How does an antibody grip a surface crowded with carboxylates? The site on this N-acetyltransferase from Planococcaceae spans helices, strands and loops, and mixes acidic side chains with a few basic and hydrophobic ones. A binder must accommodate those charges while displacing the water around them.

Target sequence: MDLIHKPVITGQNLTLRPFKEDDLQAIKISLQDQEVIRLTGSSGEFDEEKVNQWYLTRNSQADRIDLAIVDHETQSVVGEVVVNELDFSSNSMNFRILIGQKGRNKGLGTEALSLITKYLFEEIKLDKITLSVFLFNPRALHLYKKAGFTEEYIERTELNHGEFADEVFMSLSIEQWKQSH

Starting antibody Fv: VH: DVQLQESGPSLVKPSQTLSLTCSVTGDSMRGRLWSWIRKFPGNRLEYMGYVSYTGNAYYNPSLKSRISITRDTSKNQYYLDLNSVTTEDTATYYCANYLLDYWGQGTLVTVSA VL: DIVLTQSPATLSVTPGNSVSLSCRASQSIDSDLHWYQQKSHESPRLLIKYARRSASGIPSRFRGRGRGTRFRLSINSVETEDFGMYFCQQRPAQDRTFGGGTKLEIK

Predicted complex (target, then binder):
């Protein structure tokens, strides 16, 4: 398992690659998107310097993979893929996709999910990928079910602002993935 | 089971180099990344840094000019060297894996004239 | 640098009661927040990883929650073995900072 070297994964309509300094403007726009704030439970507070440091240091973290989603049509960053929560006991990691308004409704989420799951199972050799999605996000829930993720449980989760929402926890095992691929 | 054990001197004089060894046994470590942490009097914990399986190291910026973390895979050991110590480096030193779910028992190092 | 602020510094509780410990990050760290217990003369013990996931062998009375900048550790029906120090830790910044700790003591 090598999480130190961050990949470049080229698909048909997008490329997943490590973040660059030039991406910061597009990232800041995405973080201020009201739909993104709602779907992530963000506080809405924004410190530009701290955001810069976060994204510029993501490539040096040895227990996660953070990739920009670059749309081939526009050559612009439209989102990110986050792979985190490394767990040695289950040989698993957590996954999250965020796509800003400029990247929605183009099938980029489906393609990004397919590319990253293949990489995690084949190159990183995980046994399981986990994720969660709020019930109020039916688009993402549909995406994950269609990709073969199965629901494990639902939990009422406190959001960053002290509000609560129902969160669906899902997983995809390497065995399930191999059966459909 | 993974076991980590610190060894080294319990007393070091100011301006000297503090040198510790962590011995790793068992098969649960996956062999990737190895950390040093210290706890000061007054219950303050400080992450010191790690060494990777490629030999690359990361150091807490507060210690950057003084710290070295190295490993010897043939001995299944990794090492802490802290240069130019002062009495403020008196602490209990722990080795741990990268995710900090396995810790050694700790060794108290006193820096005193 | 990411600063973690734990509150309260000391929490006195009668066994059987429930408590909640707070950890606030100076910037968003997503879910990359971890809770440790340390009793006198022992090494730190991982309780909760990634804000909400129990570590192996941890009693269900320990629960973590939060995302972003605000995190809590709850202990339902505190037992006498639970008294000691509790630390939160972040990993996204390279210094992987610990909070200053909360001491849980008998009332």
């Amino acid at each position: 398992m090598d999480l130190i070297h961050k990949p470049v994964i080229t698909g048909q309509n997008l490329t997943l690659r490590p973040f660059k300094e030039d991406d910061l403007q597009a990232i800041k726009i995405s973080l201020q998107d009201q739909e993104v704030i709602r779907l992530t439970g963000s506080s809405g507070e924004f410190d530009e310097e701290k955001v810069n440091q976060w994204y510029l240091t993501r490539n040096s973290q040895a227990d996660r993979i953070d990739l920009a989603i670059v749309d081939h049509e526009t050559q612009s960053v439209v989102g990110e893929v986050v792979v985190n929560e490394l767990d040695f006991s289950s040989n698993s990691m957590n996954f999250r996709i965020l796509i800003g308004q400029k990247g929605r409704n183009k099938g980029l989420g489906t393609e990004a999910l397919s590319l990253i799951t293949k990489y995690l199972f084949e190159e990183i050799k995980l046994d399981k990928i986990t994720l969660s999605v709020f019930l109020f996000n039916p688009r993402a829930l549909h995406l994950y079910k269609k990709a073969g993720f199965t629901e494990e449980y639902i939990e009422r989760t406190e959001l960053n602002h002290g509000e609560f929402a129902d969160e669906v926890f899902m997983s995809l095992s390497i065995e399930q993935w191999k059966q459909s691929h | 089971d993974v076991q980590l054990q610190e060894s080294g001197p319990s007393l070091v004089k100011p301006s000297q180099t503090l040198s510790l060894t962590c011995s790793v046994t068992g098969d649960s470590m996956r062999g990737r990344l190895w950390s040093w942490i210290r706890k000061f009097p007054g219950n303050r914990l400080e992450y010191m840094g790690y060494v990777s399986y490629t030999g690359n190291a990361y150091y807490n910026p507060s210690l950057k000019s003084r710290i070295s973390i190295t490993r010897d895979t043939s001995k299944n050991q990794y090492y802490l060297d802290l240069n130019s110590v002062t009495t403020e480096d008196t602490a209990t030193y722990y080795c741990a894996n990268y995710l900090l779910d396995y810790w050694g028992q700790g060794t108290l190092v006193t820096v005193s004239a | 640098d990411i600063v973690l602020t734990q509150s309260p510094a000391t929490l006195s509780v009668t066994p059987g009661n429930s408590v909640s410990l707070s950890c606030r990050a100076s910037q968003s760290i997503d879910s990359d927040l971890h809770w440790y217990q340390q009793k006198s003369h022992e090494s730190p013990r991982l309780l909760i990883k990634y804000a909400r996931r129990s570590a192996s062998g941890i009693p269900s009375r320990f629960r973590g929650r939060g995302r972003g900048t605000r995190f809590r550790l709850s202990i339902n029906s505190v037992e006498t073995e639970d008294f000691g120090m509790y630390f939160c830790q972040q990993r996204p910044a390279q210094d992987r900072t610990f909070g200053g700790g909360t001491k849980l003591e008998i009332k």

H: and L: mark the binder's heavy and light chains, each numbered sequentially; residues without a prefix belong to the target. All structures and effects on binding here come from computer modelling, not measurement. Each mutant is compared with the reference, the best design so far.

L:P92 in CDR-L3 rests against W54. What does L:P92->D do?

Result: Predicted affinity increases greatly, and this mutant becomes the reference. The aspartate hydrogen-bonds to W54 and forms a salt bridge with R58, while its backbone bonds to R58 and Q61. Proline has neither a charge nor a backbone NH, which probably explains the gain.

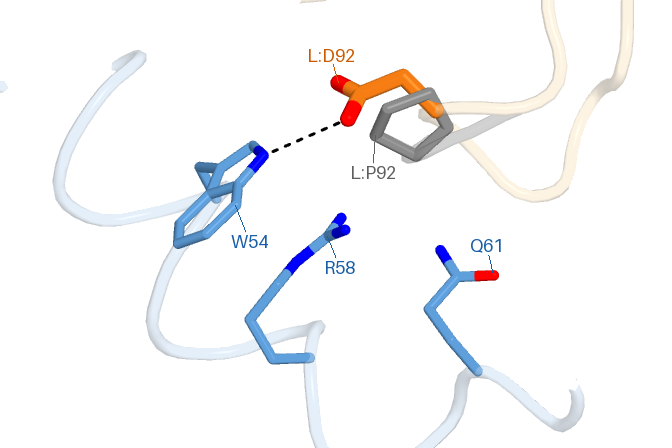
L:P92->D beside W54, R58 and Q61, with the old side chain gray, the new one orange and target residues blue. Here and below, any dashes link polar atoms that lie close in one sampled model; the text follows the consensus of the predictions, so the two can differ.

H:T54 in CDR-H2 grazes the target's H5, and L:A93 in CDR-L3 grazes Q61. How does H:T54->V/L:A93->M fare?

Result: The pair is expected to help and is carried forward. The valine remains peripheral, while methionine reaches Q53 and T57 on a helix. That added packing may be responsible, though neither substitution is tested alone.

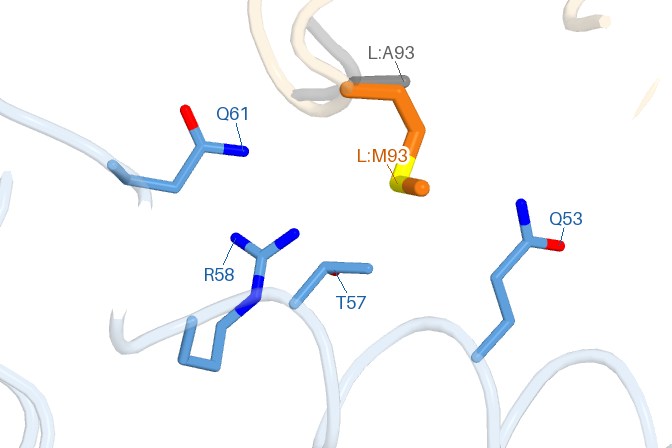
L:A93->M with Q53, T57, R58 and Q61.

L:Y50 in CDR-L2 lies against E85 and L86 and hydrogen-bonds to the L86 backbone. What follows from L:Y50->H?

Result: Predicted affinity decreases sharply, so the reference stands. Histidine touches only E85, and L:S31 and L:R53 lose contacts with that residue. The smaller ring may unsettle its neighbours.

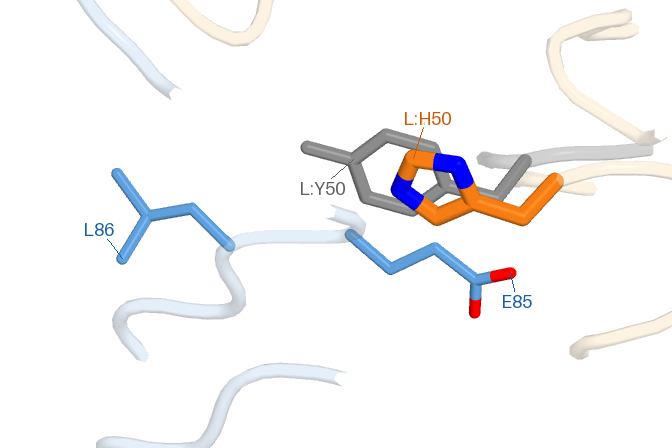
L:Y50->H with E85 and L86.

H:Y53 in CDR-H2 hydrogen-bonds to D2 and covers D2 and I4; L:D32 in CDR-L1 brushes R64. What about H:Y53->S/L:D32->L?

Result: Predicted affinity is higher, and both substitutions enter the reference. Serine binds D2 through side chain and backbone, and leucine settles against N84 and E85. Salt bridges appear from L:R91 to D63 and from L:D92 to R64. Removing a carboxylate from this acidic neighbourhood plausibly helps, but the serine may contribute too.

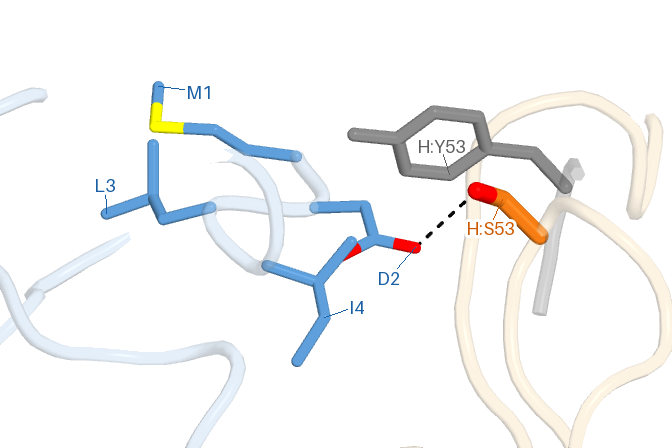
H:Y53->S with M1, D2, L3 and I4.

L:D30 in CDR-L1 forms a salt bridge with the target's R96. Does the extra length of L:D30->E matter?

Result: Predicted affinity is essentially unchanged, and aspartate stays. Glutamate keeps the bridge, although L:S31 loses its bond to E85. Either acid seems to serve.

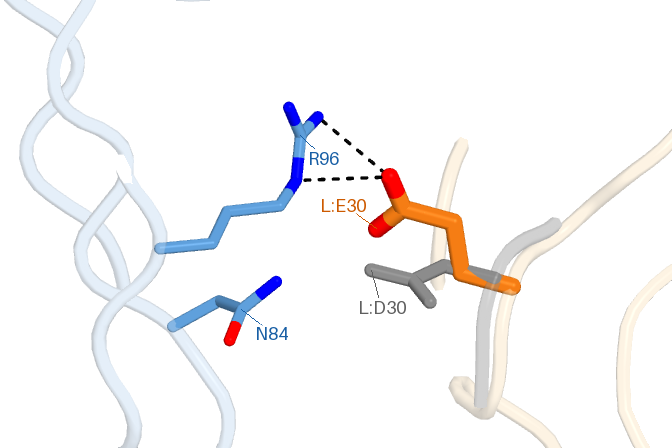
L:D30->E with the target's N84 and R96.

L:D92 bonds to W54, Q61 and R64, while nearby L:Q94 hydrogen-bonds to S60 and lies along S60 and Q61. What does L:D92->L/L:Q94->L do?

Result: This mutant is expected to hurt binding and is set aside. Both leucines find packing partners, and the backbone bond to Q61 survives, but the side-chain bonds to W54, R64 and S60 disappear. Nonpolar contact apparently does not repay their loss.

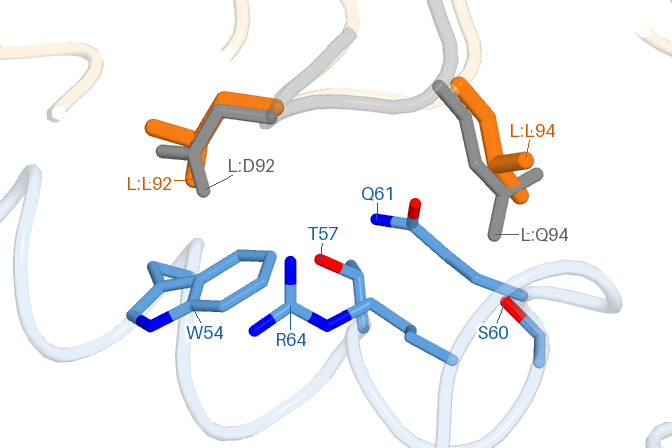
L:D92->L/L:Q94->L with W54, T57, S60, Q61 and R64.

Next to L:D92 and its bonds to W54, Q61 and R64, L:M93 now nestles against Q53 and W54. How does L:D92->S/L:M93->W compare?

Result: Predicted affinity is far lower, and the reference is retained. No reliable binding arrangement emerges, so new contacts cannot be read. Lost charge, added bulk or both could be responsible.

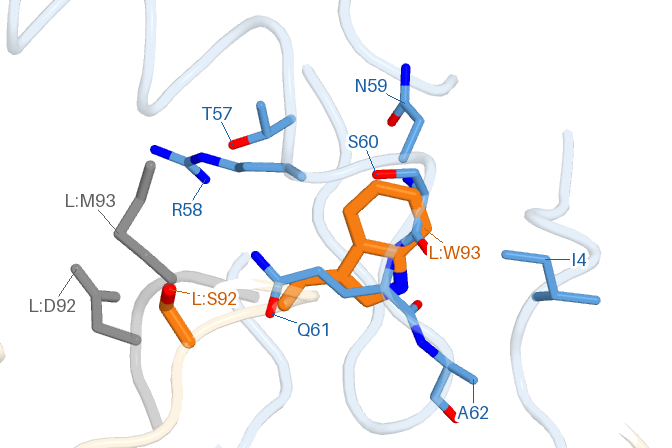
L:D92->S/L:M93->W laid onto the reference pose, with I4 and T57 through A62.

H:L33 in CDR-H1 touches D2 and A62. What happens with H:L33->A?

Result: Expected binding holds steady, and leucine remains. Alanine only skims D2, but H:G31 gains a backbone bond to D2 and H:V54 meets I4, perhaps compensating.

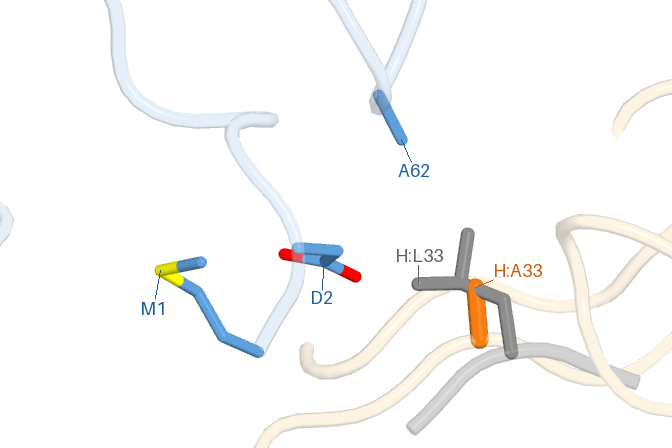
H:L33->A with M1, D2 and A62.

L:R53 in CDR-L2 makes salt bridges with E85 and D87. What is the effect of L:R53->L?

Result: Predicted affinity decreases steeply, and the mutant is dropped. The binder shifts, leaving leucine faintly touching T150 and Q176, and even H:L33 and H:S53 lose D2. The arginine's charge pairing appears to hold the whole Fv in position.

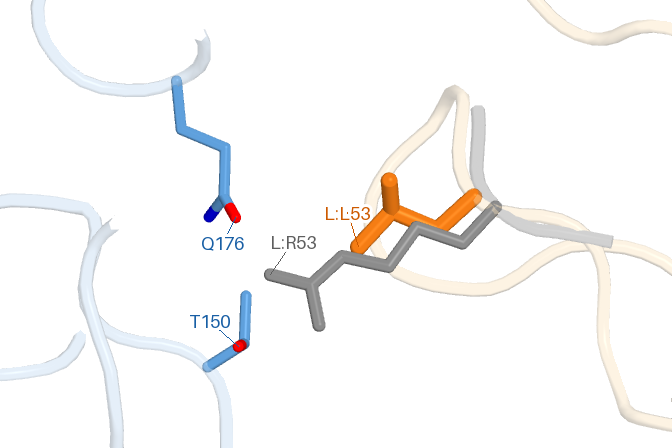
L:R53->L, with the old binder laid onto the new pose, near T150 and Q176.

H:N56 in CDR-H2 has no consistent target partner, and L:S31 in CDR-L1 hydrogen-bonds to E85. What does H:N56->I/L:S31->R bring?

Result: Predicted affinity stays level, so neither substitution is kept. Isoleucine also finds no lasting partner. Arginine bridges E85 and E167 and bonds to S132; the contacts do not explain why this yields no gain.

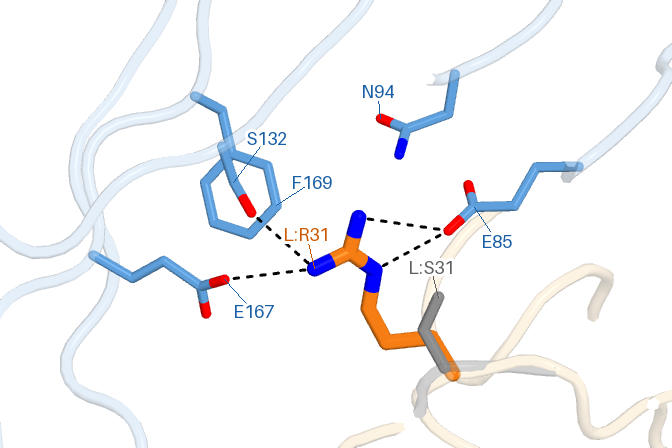
L:S31->R with E85, N94, S132, E167 and F169.

L:L32 sits against N84 and E85, and L:Q94 engages S60 and Q61. How does L:L32->Q/L:Q94->L perform?

Result: Predicted affinity is lower, leaving the reference in place. The new glutamine only brushes R64, N84 and E85, and the new leucine cannot hydrogen-bond to S60. L:D30 and L:S31 also lose their bonds. Either substitution could be costly, though both mutants carrying L:Q94->L fall behind.

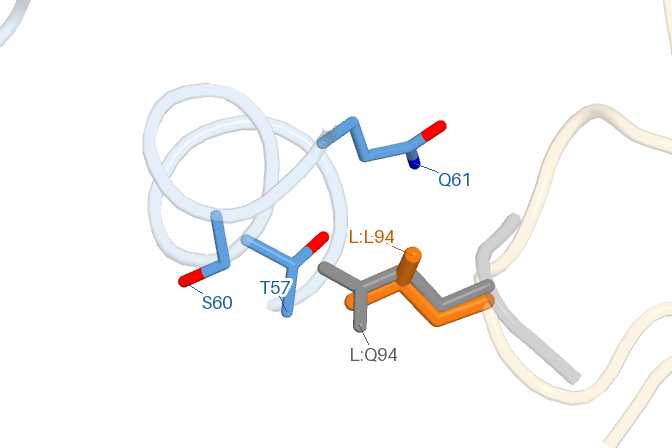
L:Q94->L with T57, S60 and Q61.

L:D30 pairs with the target's R96, and L:R53 with E85 and D87. What comes of L:D30->S/L:R53->W?

Result: The pair is expected to hurt badly and is discarded. The model finds no dependable placement for the binder. Losing the arginine may be enough, as the leucine mutant suggests, but the share due to L:D30->S is unknown.

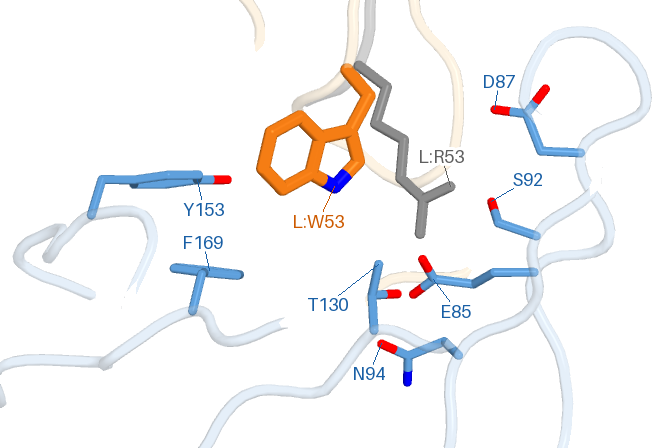
L:R53->W laid onto the reference pose, with E85, D87, S92, N94, T130, Y153 and F169.

L:L32 contacts N84 and E85, while L:D92 bonds to W54, Q61 and R64. What does L:L32->D/L:D92->L do?

Result: Predicted affinity is much lower, and the reference continues. The restored aspartate at light position 32 takes over the bridge to R64, leucine leans on W54, and H:S53 loses D2. Supplying the charge from another position seems a poor replacement, perhaps because it returns an acid to the vicinity of D63 and E85.

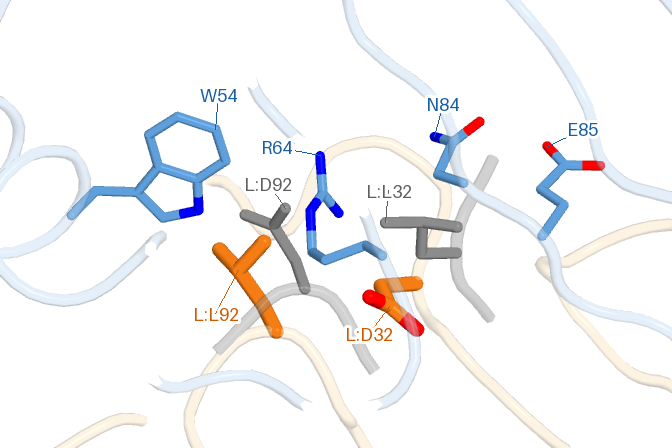
L:L32->D/L:D92->L with W54, R64, N84 and E85.

L:S31 hydrogen-bonds to E85, and L:Y50 engages E85 and the L86 backbone. What about L:S31->A/L:Y50->N?

Result: Expected binding is about the same, and the mutant is not adopted. Alanine hardly reaches E85, and asparagine touches E85 but not L86. Losing tyrosine's L86 contacts therefore seems insufficient to explain the histidine result, and the contacts leave the difference unresolved.

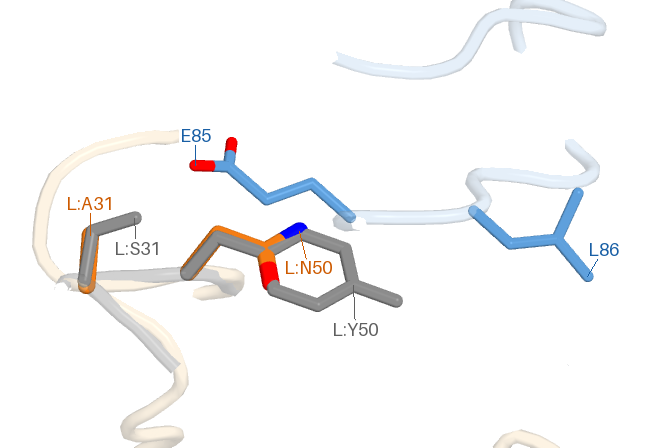
L:S31->A/L:Y50->N with E85 and L86.

L:L32 lies against N84 and E85; L:R96 in CDR-L3 hydrogen-bonds to Q61 and pairs with D63. How does L:L32->Y/L:R96->T fare?

Result: Predicted affinity decreases markedly, so both original residues stay. Tyrosine keeps the packing and adds bonds to R64 and the E85 backbone, but threonine has no stable partner. H:Y98 loses its packing against A62, and L:R70 its bridge to E158. The missing arginine is a likely cause, although tyrosine's bulk cannot be excluded.

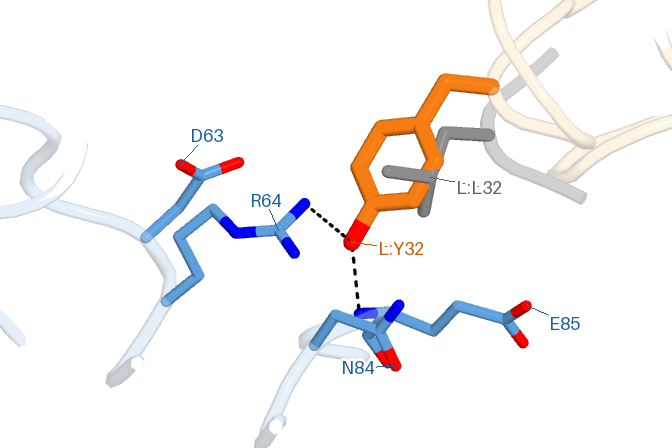
L:L32->Y with D63, R64, N84 and E85.

H:G31 in CDR-H1 grazes M1 and D2, and L:S31 bonds to E85. What follows from H:G31->K/L:S31->R?

Result: Predicted affinity shows no clear change, and neither is carried forward. Lysine bonds to M1 only backbone to backbone, while arginine pairs with E167 and rests on F169. The cost of stripping water from these charges may cancel any benefit.

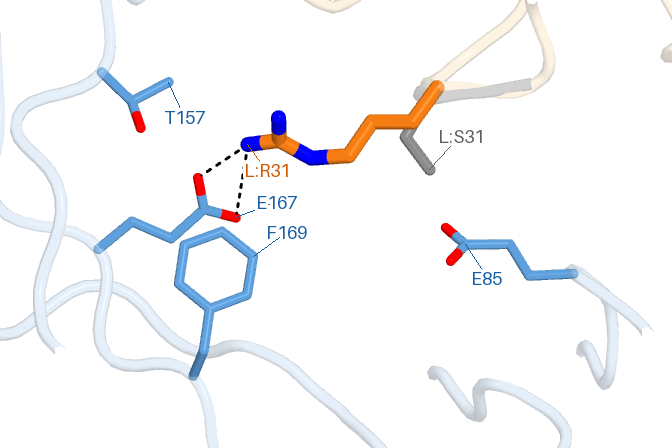
L:S31->R with E85, T157, E167 and F169.

H:S52 in CDR-H2 lightly touches D2, and L:R53 bridges E85 and D87. What does H:S52->A/L:R53->E do?

Result: Predicted affinity is far lower, with no trustworthy bound structure, and the reference is unchanged. Glutamate would face two carboxylates, so repulsion is the likely reason, though the alanine is not tested separately.

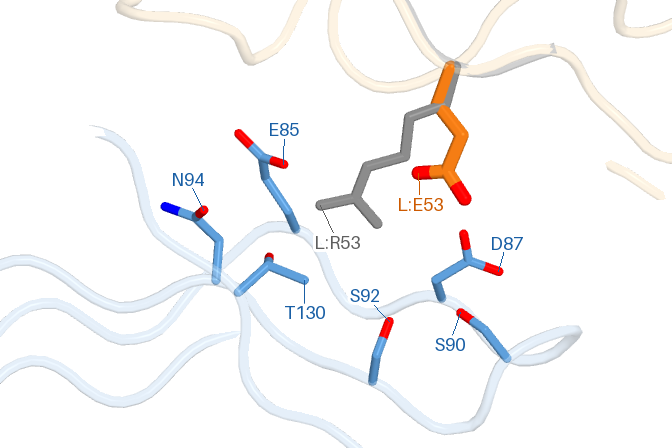
L:R53->E laid onto the reference pose, with E85, D87, S90, S92, N94 and T130.

The best design carries H:Y53->S/H:T54->V/L:D32->L/L:P92->D/L:A93->M. Its interface is modelled with confidence, and its predicted affinity is far higher than at the start.

Final sequence: VH: DVQLQESGPSLVKPSQTLSLTCSVTGDSMRGRLWSWIRKFPGNRLEYMGYVSSVGNAYYNPSLKSRISITRDTSKNQYYLDLNSVTTEDTATYYCANYLLDYWGQGTLVTVSA VL: DIVLTQSPATLSVTPGNSVSLSCRASQSIDSLLHWYQQKSHESPRLLIKYARRSASGIPSRFRGRGRGTRFRLSINSVETEDFGMYFCQQRDMQDRTFGGGTKLEIK

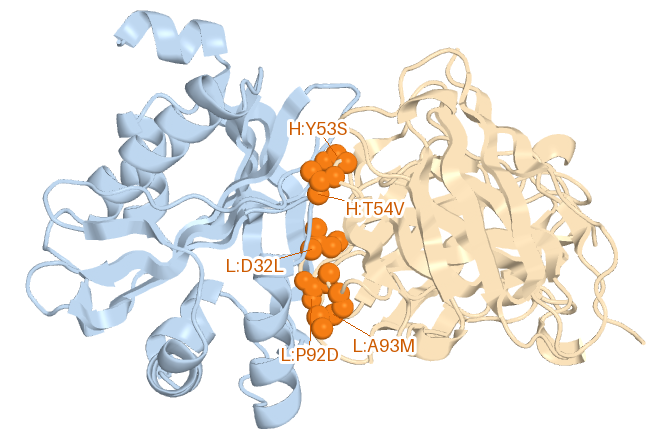
The final complex, with the target pale blue, the binder pale orange and side chains that differ from the start as orange spheres.

What, then, does this target want? The predictions favor positive charge facing its acidic clusters, above all L:R53 at E85 and D87, and probably L:R96 alongside L:R91 at D63. L:K49, L:R52, L:R67 and L:R70 make further modelled salt bridges, though their importance is untested.

They also favor aspartate at light position 92, between W54 and R64, and accept either acid at light position 30, facing the target's R96. With less certainty, because these changes came in pairs, they favor leucine at light position 32, methionine at 93, a hydrogen-bonding glutamine at 94, and serine at heavy position 53 beside D2. H:Y98 and H:L99 supply packing against A62, D63, L86 and F88. Light position 31 and heavy position 33 appear tolerant.

The predictions argue against replacing L:R53, putting histidine at light position 50, or trading the polar bonds of CDR-L3 for hydrophobic contact. Extra salt bridges alone do not ensure higher predicted affinity, so where a charge sits seems to matter more than how many are added.